# Minibinder mutations against a bacterial DUF1579 domain-containing protein

Target, a bacterial DUF1579 domain-containing protein: MHDFDYFAGGWRTVQRRLGTRGAGASDWEEFPATLCMTPYLDGAATVDELFFPTKGWSGLTLRTFDREKHRWSIYWVSSRSGALGTPVIGGFQGARGEFFGEDEDGGRPVAVRYAWTKLDADHARWEQAFSYDGSSWETNWTADFVRADASEICDHGRPKRSGSSASG

Starting minibinder: MGLSPEEAAAEARRERLRLLLEAQRLYVESGFTAEQLRERFKDVSPSVMPVIERFIDTVERFEQQ

In silico complex, binder last:
């Protein structure tokens, strides 16, 4: 239930996202982001906002811990849609967390996997992968996180910016 | 049934994905434990079993935390 307390505060991150999914492509786009994360409910929930300054939009992540079933639910909302996605579900073993769900990609059903790795006190990695066949996984989005001073990059728990979509 | 090798491989891939998603939905939506998942999927074909076992083993590791 305290697995995400580690992430509290501010982070600078390098995002990498695959342009063409499901085809073994290598057309990665790289872009920066900032993240501000706050634990709630004594660590049984977290909220963060991830802001992409070169893109002009942000995403909000809600995480909740189910004490009875001993697992996390992770929900994502993009500022571009405002739609609450279906959660991915999972947990941590040590420094590595894995979370599973499903989606569609161009009408194709996919299995979804998130992975978190806590590398050390100030470095973490996140990955998203899809499986189109159940046995092989294509990573299509990664983020490398470096801890930053929250007073420098966060304003009331939100990534600092000038007129981005975070006001909604 | 007269499936070509390519068609049979495609059917096998779709079947593996379908069963993996079913296992994930039982975990996600119905709250199945690793033990319940093992019982539910104990008789899947050899081409599917490694995929399901990998998922179940991951769930079991979470339960031990």
């Amino acid at each position: 239930m305290h697995d995400f307390d580690y992430f509290a505060g501010g982070w600078r991150t390098v995002q990498r996202r695959l342009g063409t999914r499901g085809a073994g492509a290598s057309d990665w786009e790289e872009f920066p982001a900032t993240l501000c994360m706050t634990p709630y409910l004594d660590g049984a929930a977290t909220v963060d906002e991830l802001f992409f300054p070169t893109k002009g939009w942000s995403g909000l992540t809600l995480r909740t811990f189910d004490r009875e079933k001993h697992r996390w639910s992770i929900y994502w909302v993009s500022s571009r849609s405002g739609a609450l996605g279906t959660p991915v579900i999972g947990g941590f073993q040590g420094a590595r967390g894995e979370f599973f769900g499903e989606d569609e990609d161009g009408g194709r059903p996919v299995a979804v996997r998130y992975a978190w790795t806590k590398l050390d006190a100030d470095h973490a990695r996140w990955e998203q992968a899809f499986s189109y066949d159940g046995s092989s996984w294509e990573t299509n989005w990664t983020a490398d996180f470096v801890r930053a001073d929250a007073s420098e990059i966060c304003d009331h728990g939100r990534p600092k910016r000038s007129g981005s979509s975070a006001s909604g | 049934m007269g499936l070509s090798p390519e068609e049979a491989a495609a059917e096998a891939r779709r079947e593996r994905l379908r069963l993996l998603l079913e296992a994930q939905r039982l975990y996600v939506e119905s709250g199945f434990t690793a033990e319940q998942l093992r019982e539910r999927f104990k008789d899947v074909s050899p081409s599917v079993m490694p995929v399901i076992e990998r998922f179940i083993d991951t769930v079991e590791r979470f339960e031990q935390q």

All structures and effects described here come from computation and scoring of the interface, not from experiment.

## R13H and L20M

Trial 1 makes R13H and L20M in helix 1 of the starting binder, the first reference. R13 rests against target D133, and L20 against target G134. The variant is far inferior by the score. H13 still meets D133, while M20 only grazes target G134 and W137. A looser fit against this loop may contribute, although the two mutations cannot be separated.

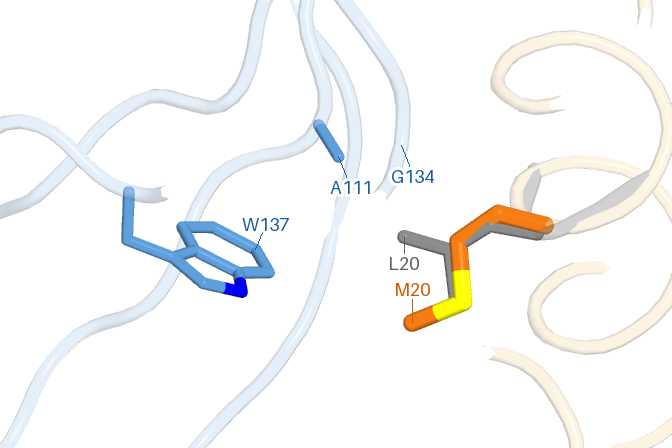
L20M beside target A111, G134 and W137, with the old side chain gray, the new one orange and target residues blue. Dashes in these pictures mark polar contacts in a single prediction; the discussion ignores those that don't recur across predictions.

## L17Y and L21F

L17Y replaces a helix 1 leucine touching target P109 and Y132 to G134, and L21F replaces one touching target E102 and A111. Computed binding goes down sharply. The variant cannot be placed reliably on the target, possibly because two aromatic rings crowd a space that accommodates leucines.

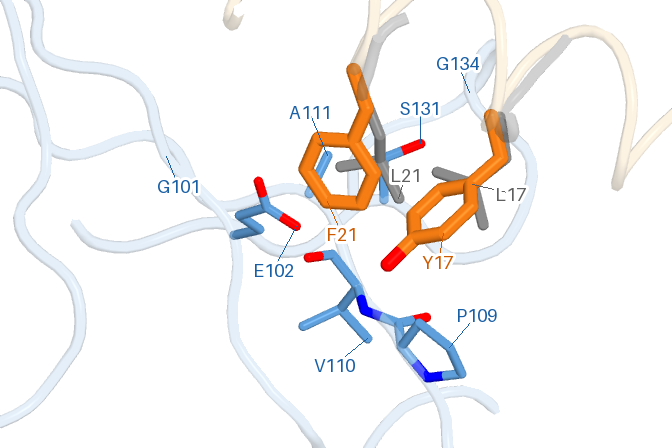
L17Y and L21F near target E102, P109, A111 and G134.

## R16A and E63Q

R16A removes a helix 1 side chain that brushes target D133 to S135, and E63Q neutralizes a helix 3 residue with no persistent target contact. The pair is predicted to impair binding severely. No dependable complex emerges, which such marginal contacts do not explain.

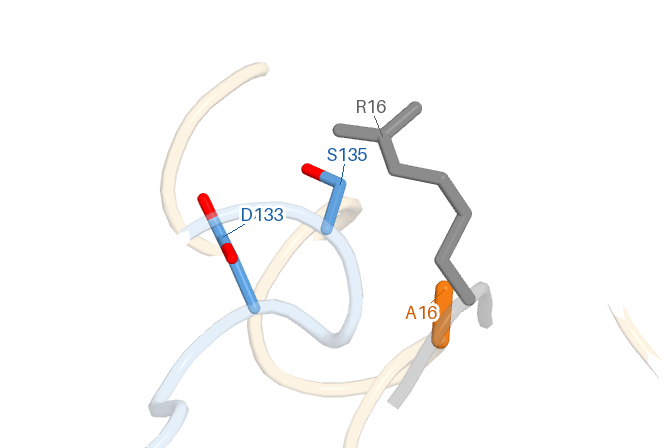
R16A, overlaid on the reference pose, with target D133 and S135.

## R61K and F62I

R61K and F62I lie near the end of helix 3, where R61 hydrogen-bonds to target Q93 and F62 covers target G90, G91, E98 and F100. The modelled interface improves, and this variant becomes the reference. K61 touches Q93 without the hydrogen bond, I62 keeps to the glycines, and binder Q65 now reaches target F92. A smaller hydrophobic residue may let the helix end settle against this strand, but neither mutation is tested alone.

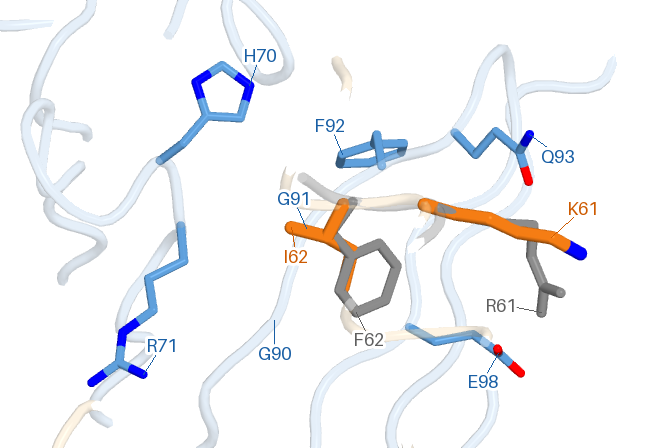
F62I and R61K opposite target G90, G91, F92 and Q93.

## R13K and L17H

R13K keeps a positive charge beside target D133, while L17H puts a polar ring in place of the leucine between target P109 and the Y132 to G134 loop. Computed binding is essentially unchanged, so the reference stays. K13 retains its contact, and H17 hydrogen-bonds to the backbone of P109 and Y132, perhaps offsetting lost hydrophobic contact.

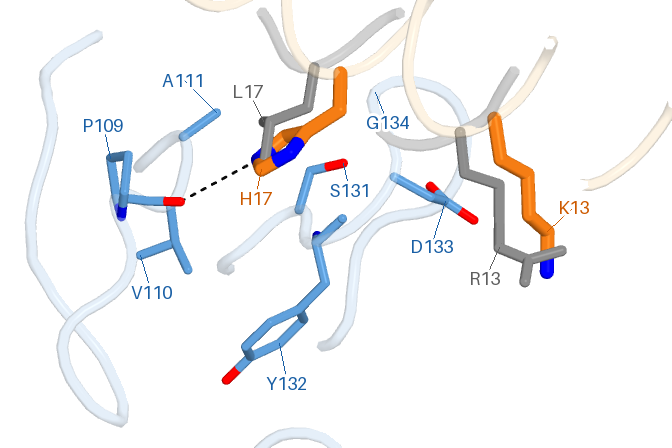
L17H and R13K with target P109, Y132 and D133.

## L21P and E63A

This trial combines L21P, at the leucine facing target E102 and A111, with E63A, at a residue that now skims target H70. By the score, the result is far inferior. Its position on the target is uncertain. Proline lacks the amide hydrogen needed within a helix and could distort helix 1.

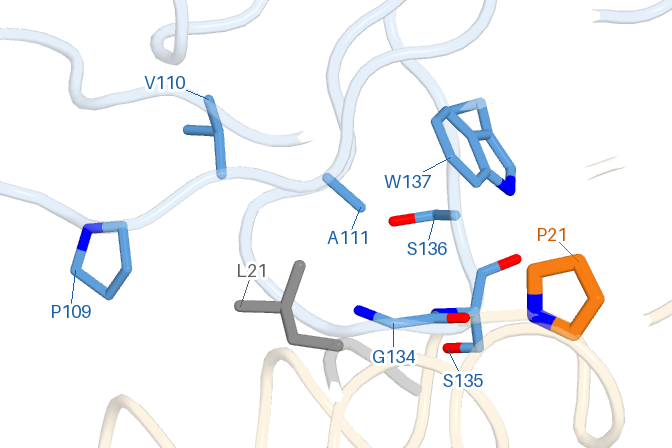
L21P, superimposed on the reference pose, near target P109, V110 and A111.

## L20N and F55Y

L20N makes the contact with target G134 polar, and F55Y adds a hydroxyl to the helix 3 ring lying against target F100. The modelled interface deteriorates greatly. No credible binding arrangement is found. Burying polar groups without partners is costly, which could apply at either site.

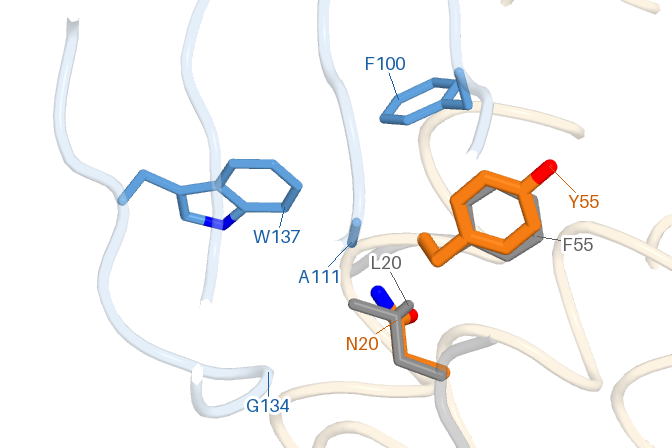
L20N and F55Y, laid onto the reference pose, with target F100, A111 and G134.

## L21I and F55D

L21I changes the branching of the leucine against target E102 and A111, and F55D replaces the ring against target F100 with an acid. Predicted binding falls steeply. I21 adds contacts with target P109 and V110, and D55 forms a salt bridge with target R113, but binder Q24 loses its hydrogen bond to the target G101 backbone. That loss and the missing aromatic pairing may outweigh the gains.

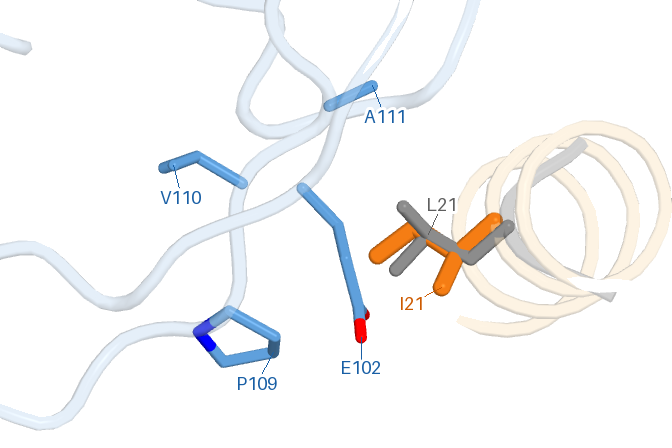
L21I among target E102, P109, V110 and A111.

## V28N and K61R

V28N alters a helix 1 residue that touches target I89 and hydrogen-bonds through its backbone to target R71. K61R restores arginine beside target Q93. The score is about level, and the reference is retained. N28 keeps both interactions and adds a hydrogen bond to the target F100 backbone, which may just repay the cost of burying an amide. R61 still touches Q93.

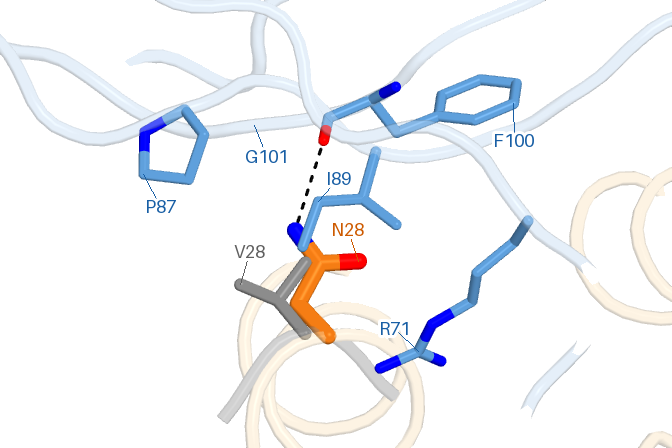
V28N with target R71, I89 and F100.

## M49R and Q65N

M49R changes a helix 3 residue with no lasting target contact. Q65N shortens the terminal residue, which touches target F92 and Q93 and makes a backbone hydrogen bond to target H70. The variant is superior by the score and is carried forward as the reference. N65 preserves these interactions and adds a hydrogen bond to the F92 backbone, so the shorter amide may fit this strand better. R49 does not engage the target, though an indirect contribution remains possible.

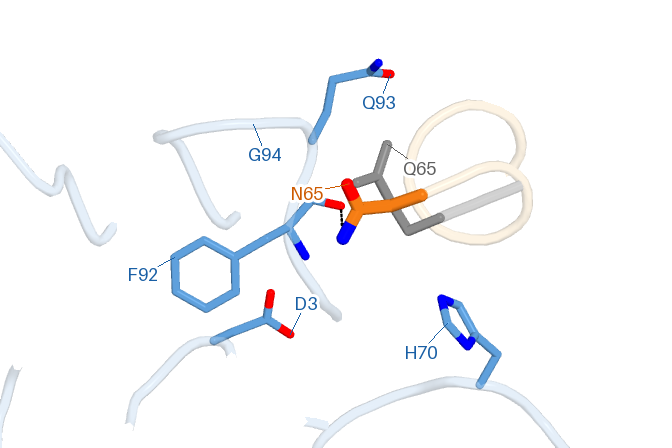
Q65N beside target H70, F92 and Q93.

## L20F and K61R

L20F enlarges the residue over target G134, and K61R again replaces the lysine at target Q93. Computed binding goes down. F20 extends to target A111 and W137, and R61 hydrogen-bonds to Q93, but binder R25 loses its close packing with target E102. Since K61R was tolerated alongside V28N, the bulky ring is the likelier cause, perhaps by shifting helix 1.

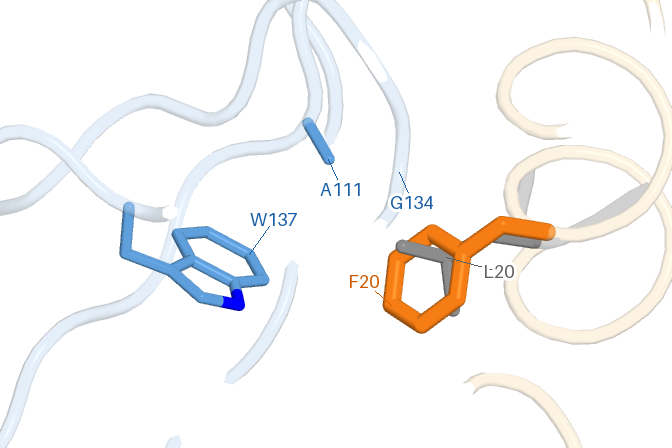
L20F with target A111, G134 and W137.

## Y27H and V28H

Y27H and V28H replace neighbors that both touch target I89 and hydrogen-bond through their backbones to target R71. The modelled interface deteriorates. The backbone bonds survive and H28 gains a hydrogen bond to the target F100 backbone, but H27 no longer reaches I89, and binder Q24 loses contact with F100. Two polar rings probably cover this hydrophobic patch less well.

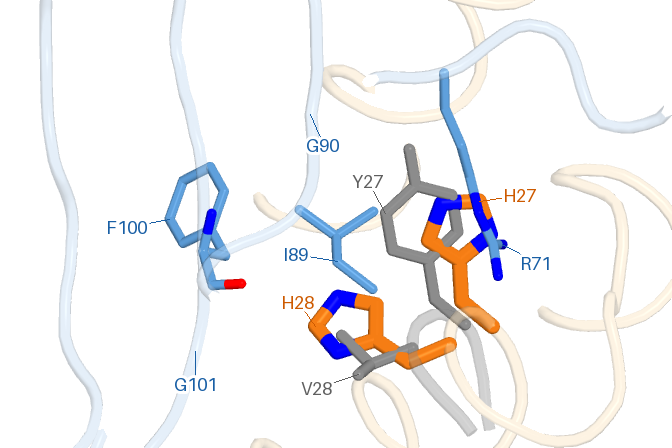
V28H and Y27H near target R71, I89 and F100.

## R13K and Y27S

R13K, beside target D133, is paired here with Y27S, which removes the ring lying against target R71 and I89. These mutations are predicted to impair binding greatly. K13 holds its contact, whereas S27 trades the ring's packing for a hydrogen bond to R71. R13K was tolerated alongside L17H, so suspicion falls mainly on the lost ring.

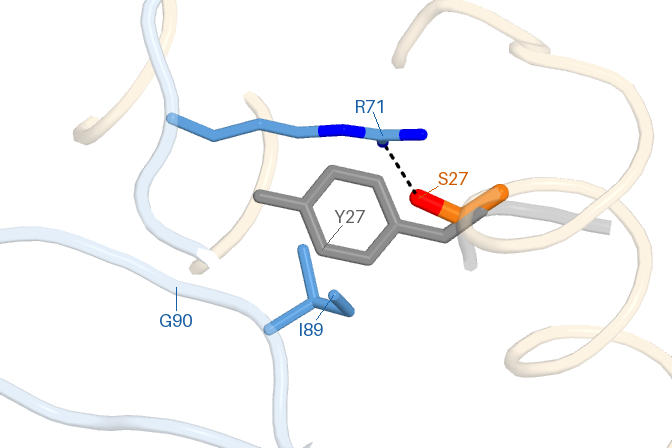
Y27S with target R71, I89 and G90.

## L17I and F55Y

L17I reshapes the leucine between target P109 and the Y132 to G134 loop, and F55Y modifies the ring against target F100. Computed binding hardly moves, leaving the reference in place. I17 shifts toward target V110 and A111, and Y55 stays on F100. Binder R16 gains a salt bridge to target D133, perhaps balancing contacts lost at binder Q24, Y27 and T58. This tolerance of Y55 points toward L20N as the problem in their earlier pairing.

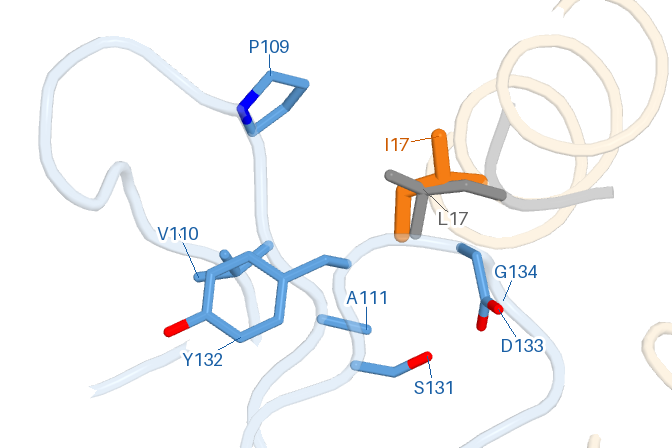
L17I near target V110, A111, Y132 and D133.

## R16H and K61Q

R16H and K61Q each remove a positive charge, one at the fringe of target D133 to S135 and the other against target Q93. The variant scores much like the reference and is not adopted. H16 hydrogen-bonds to S135 and Q61 still touches Q93, suggesting that neither position strictly needs a charge.

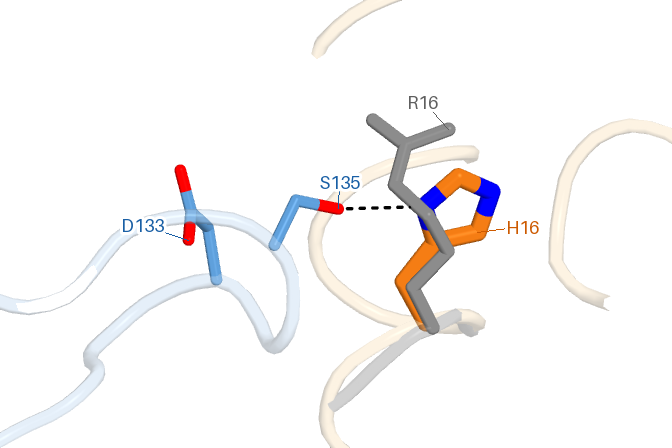
R16H with target D133 and S135.

## L20I and R54E

L20I changes the branching over target G134, while R54E reverses a helix 3 charge that has no regular target partner. The pair is inferior by the score. I20 still meets G134, but binder V51 no longer does, and binder R25 packs less closely with target E102. Isoleucine may seat the helices differently, or the added negative charge may be unfavorable near this acidic surface.

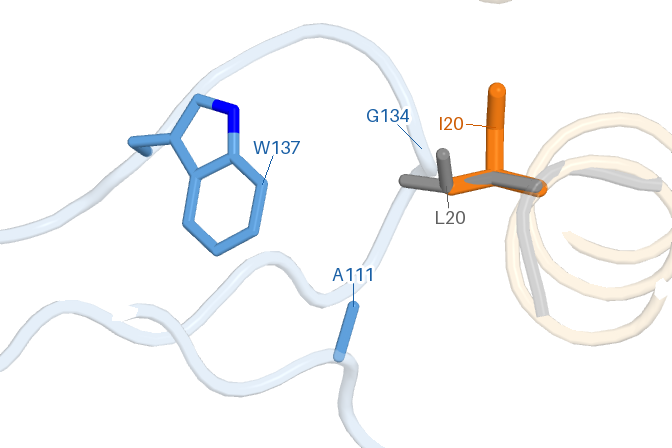
L20I beside target A111, G134 and W137.

## R25M and I62V

R25M removes the helix 1 salt bridge to target E102, and I62V trims the side chain over target G90 and G91. A large drop in computed binding follows. V62 still touches both glycines, but M25 makes no sustained target contact. The missing charge pair is the more evident explanation, though thinner packing at V62 may add to it.

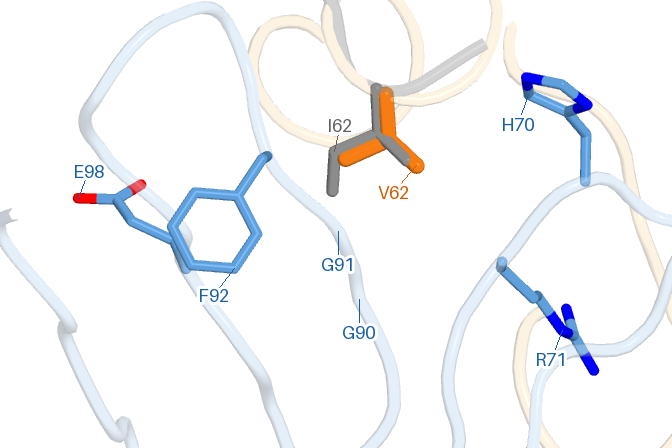
I62V opposite target G90, G91 and F92.

## L21Y and E63N

L21Y introduces a ring against target E102 and A111, and E63N changes the residue lightly touching target H70. The modelled interface deteriorates markedly. Y21 adds contacts with target P109 and V110, including a hydrogen bond to the V110 backbone, while N63 merely brushes target K69. These contacts do not account for the decline. Every replacement tried at binder position 21 or 63 fares badly, but always with a second mutation present.

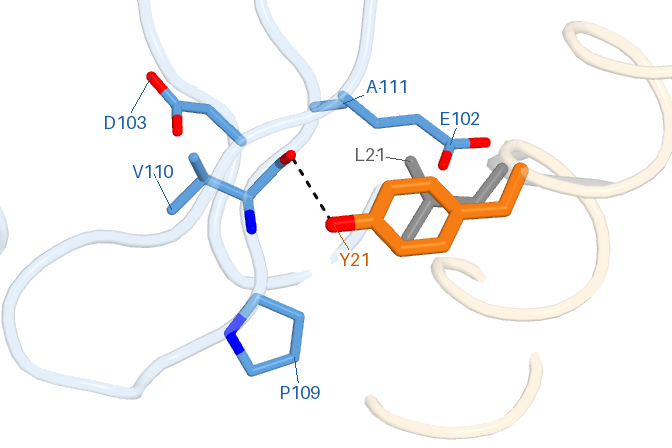
L21Y with target E102, P109, V110 and A111.

## The resulting design and what the predictions favor

The best design carries M49R, R61K, F62I and Q65N. It is superior to the start by the score, and its interface is predicted with confidence.

Its sequence: MGLSPEEAAAEARRERLRLLLEAQRLYVESGFTAEQLRERFKDVSPSVRPVIERFIDTVEKIEQN

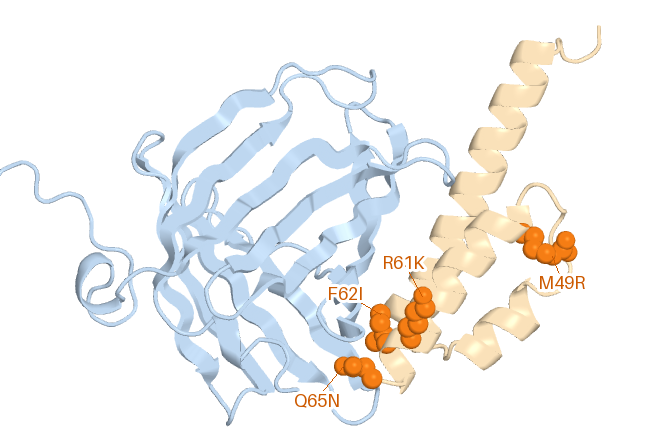
The final complex, with the target pale blue, the binder pale orange and the mutated side chains as orange spheres.

Because all mutations were made in pairs, preferences at single positions are inferences. On binder helix 1, the predictions favor leucine at 20 and 21, against target G134 and A111, and a large aromatic residue at 27, against target R71 and I89. They also favor keeping the salt bridge from binder R25 to target E102 and the hydrogen bond from binder Q24 to the target G101 backbone.

On helix 3, they favor an aromatic ring at 55 against target F100 and isoleucine at 62 over target G90 and G91, followed by a terminal asparagine that bonds to the target F92 backbone. Binder positions 17, 28 and 61 accept some variation, with polar residues at 17 and 28 finding backbone partners on the target.

The predictions argue against proline or aromatic rings at binder position 21, bulky or polar residues at 20, and exchanging the rings at 27 or 55 for small polar or acidic groups. Extra contacts alone do not ensure better computed binding.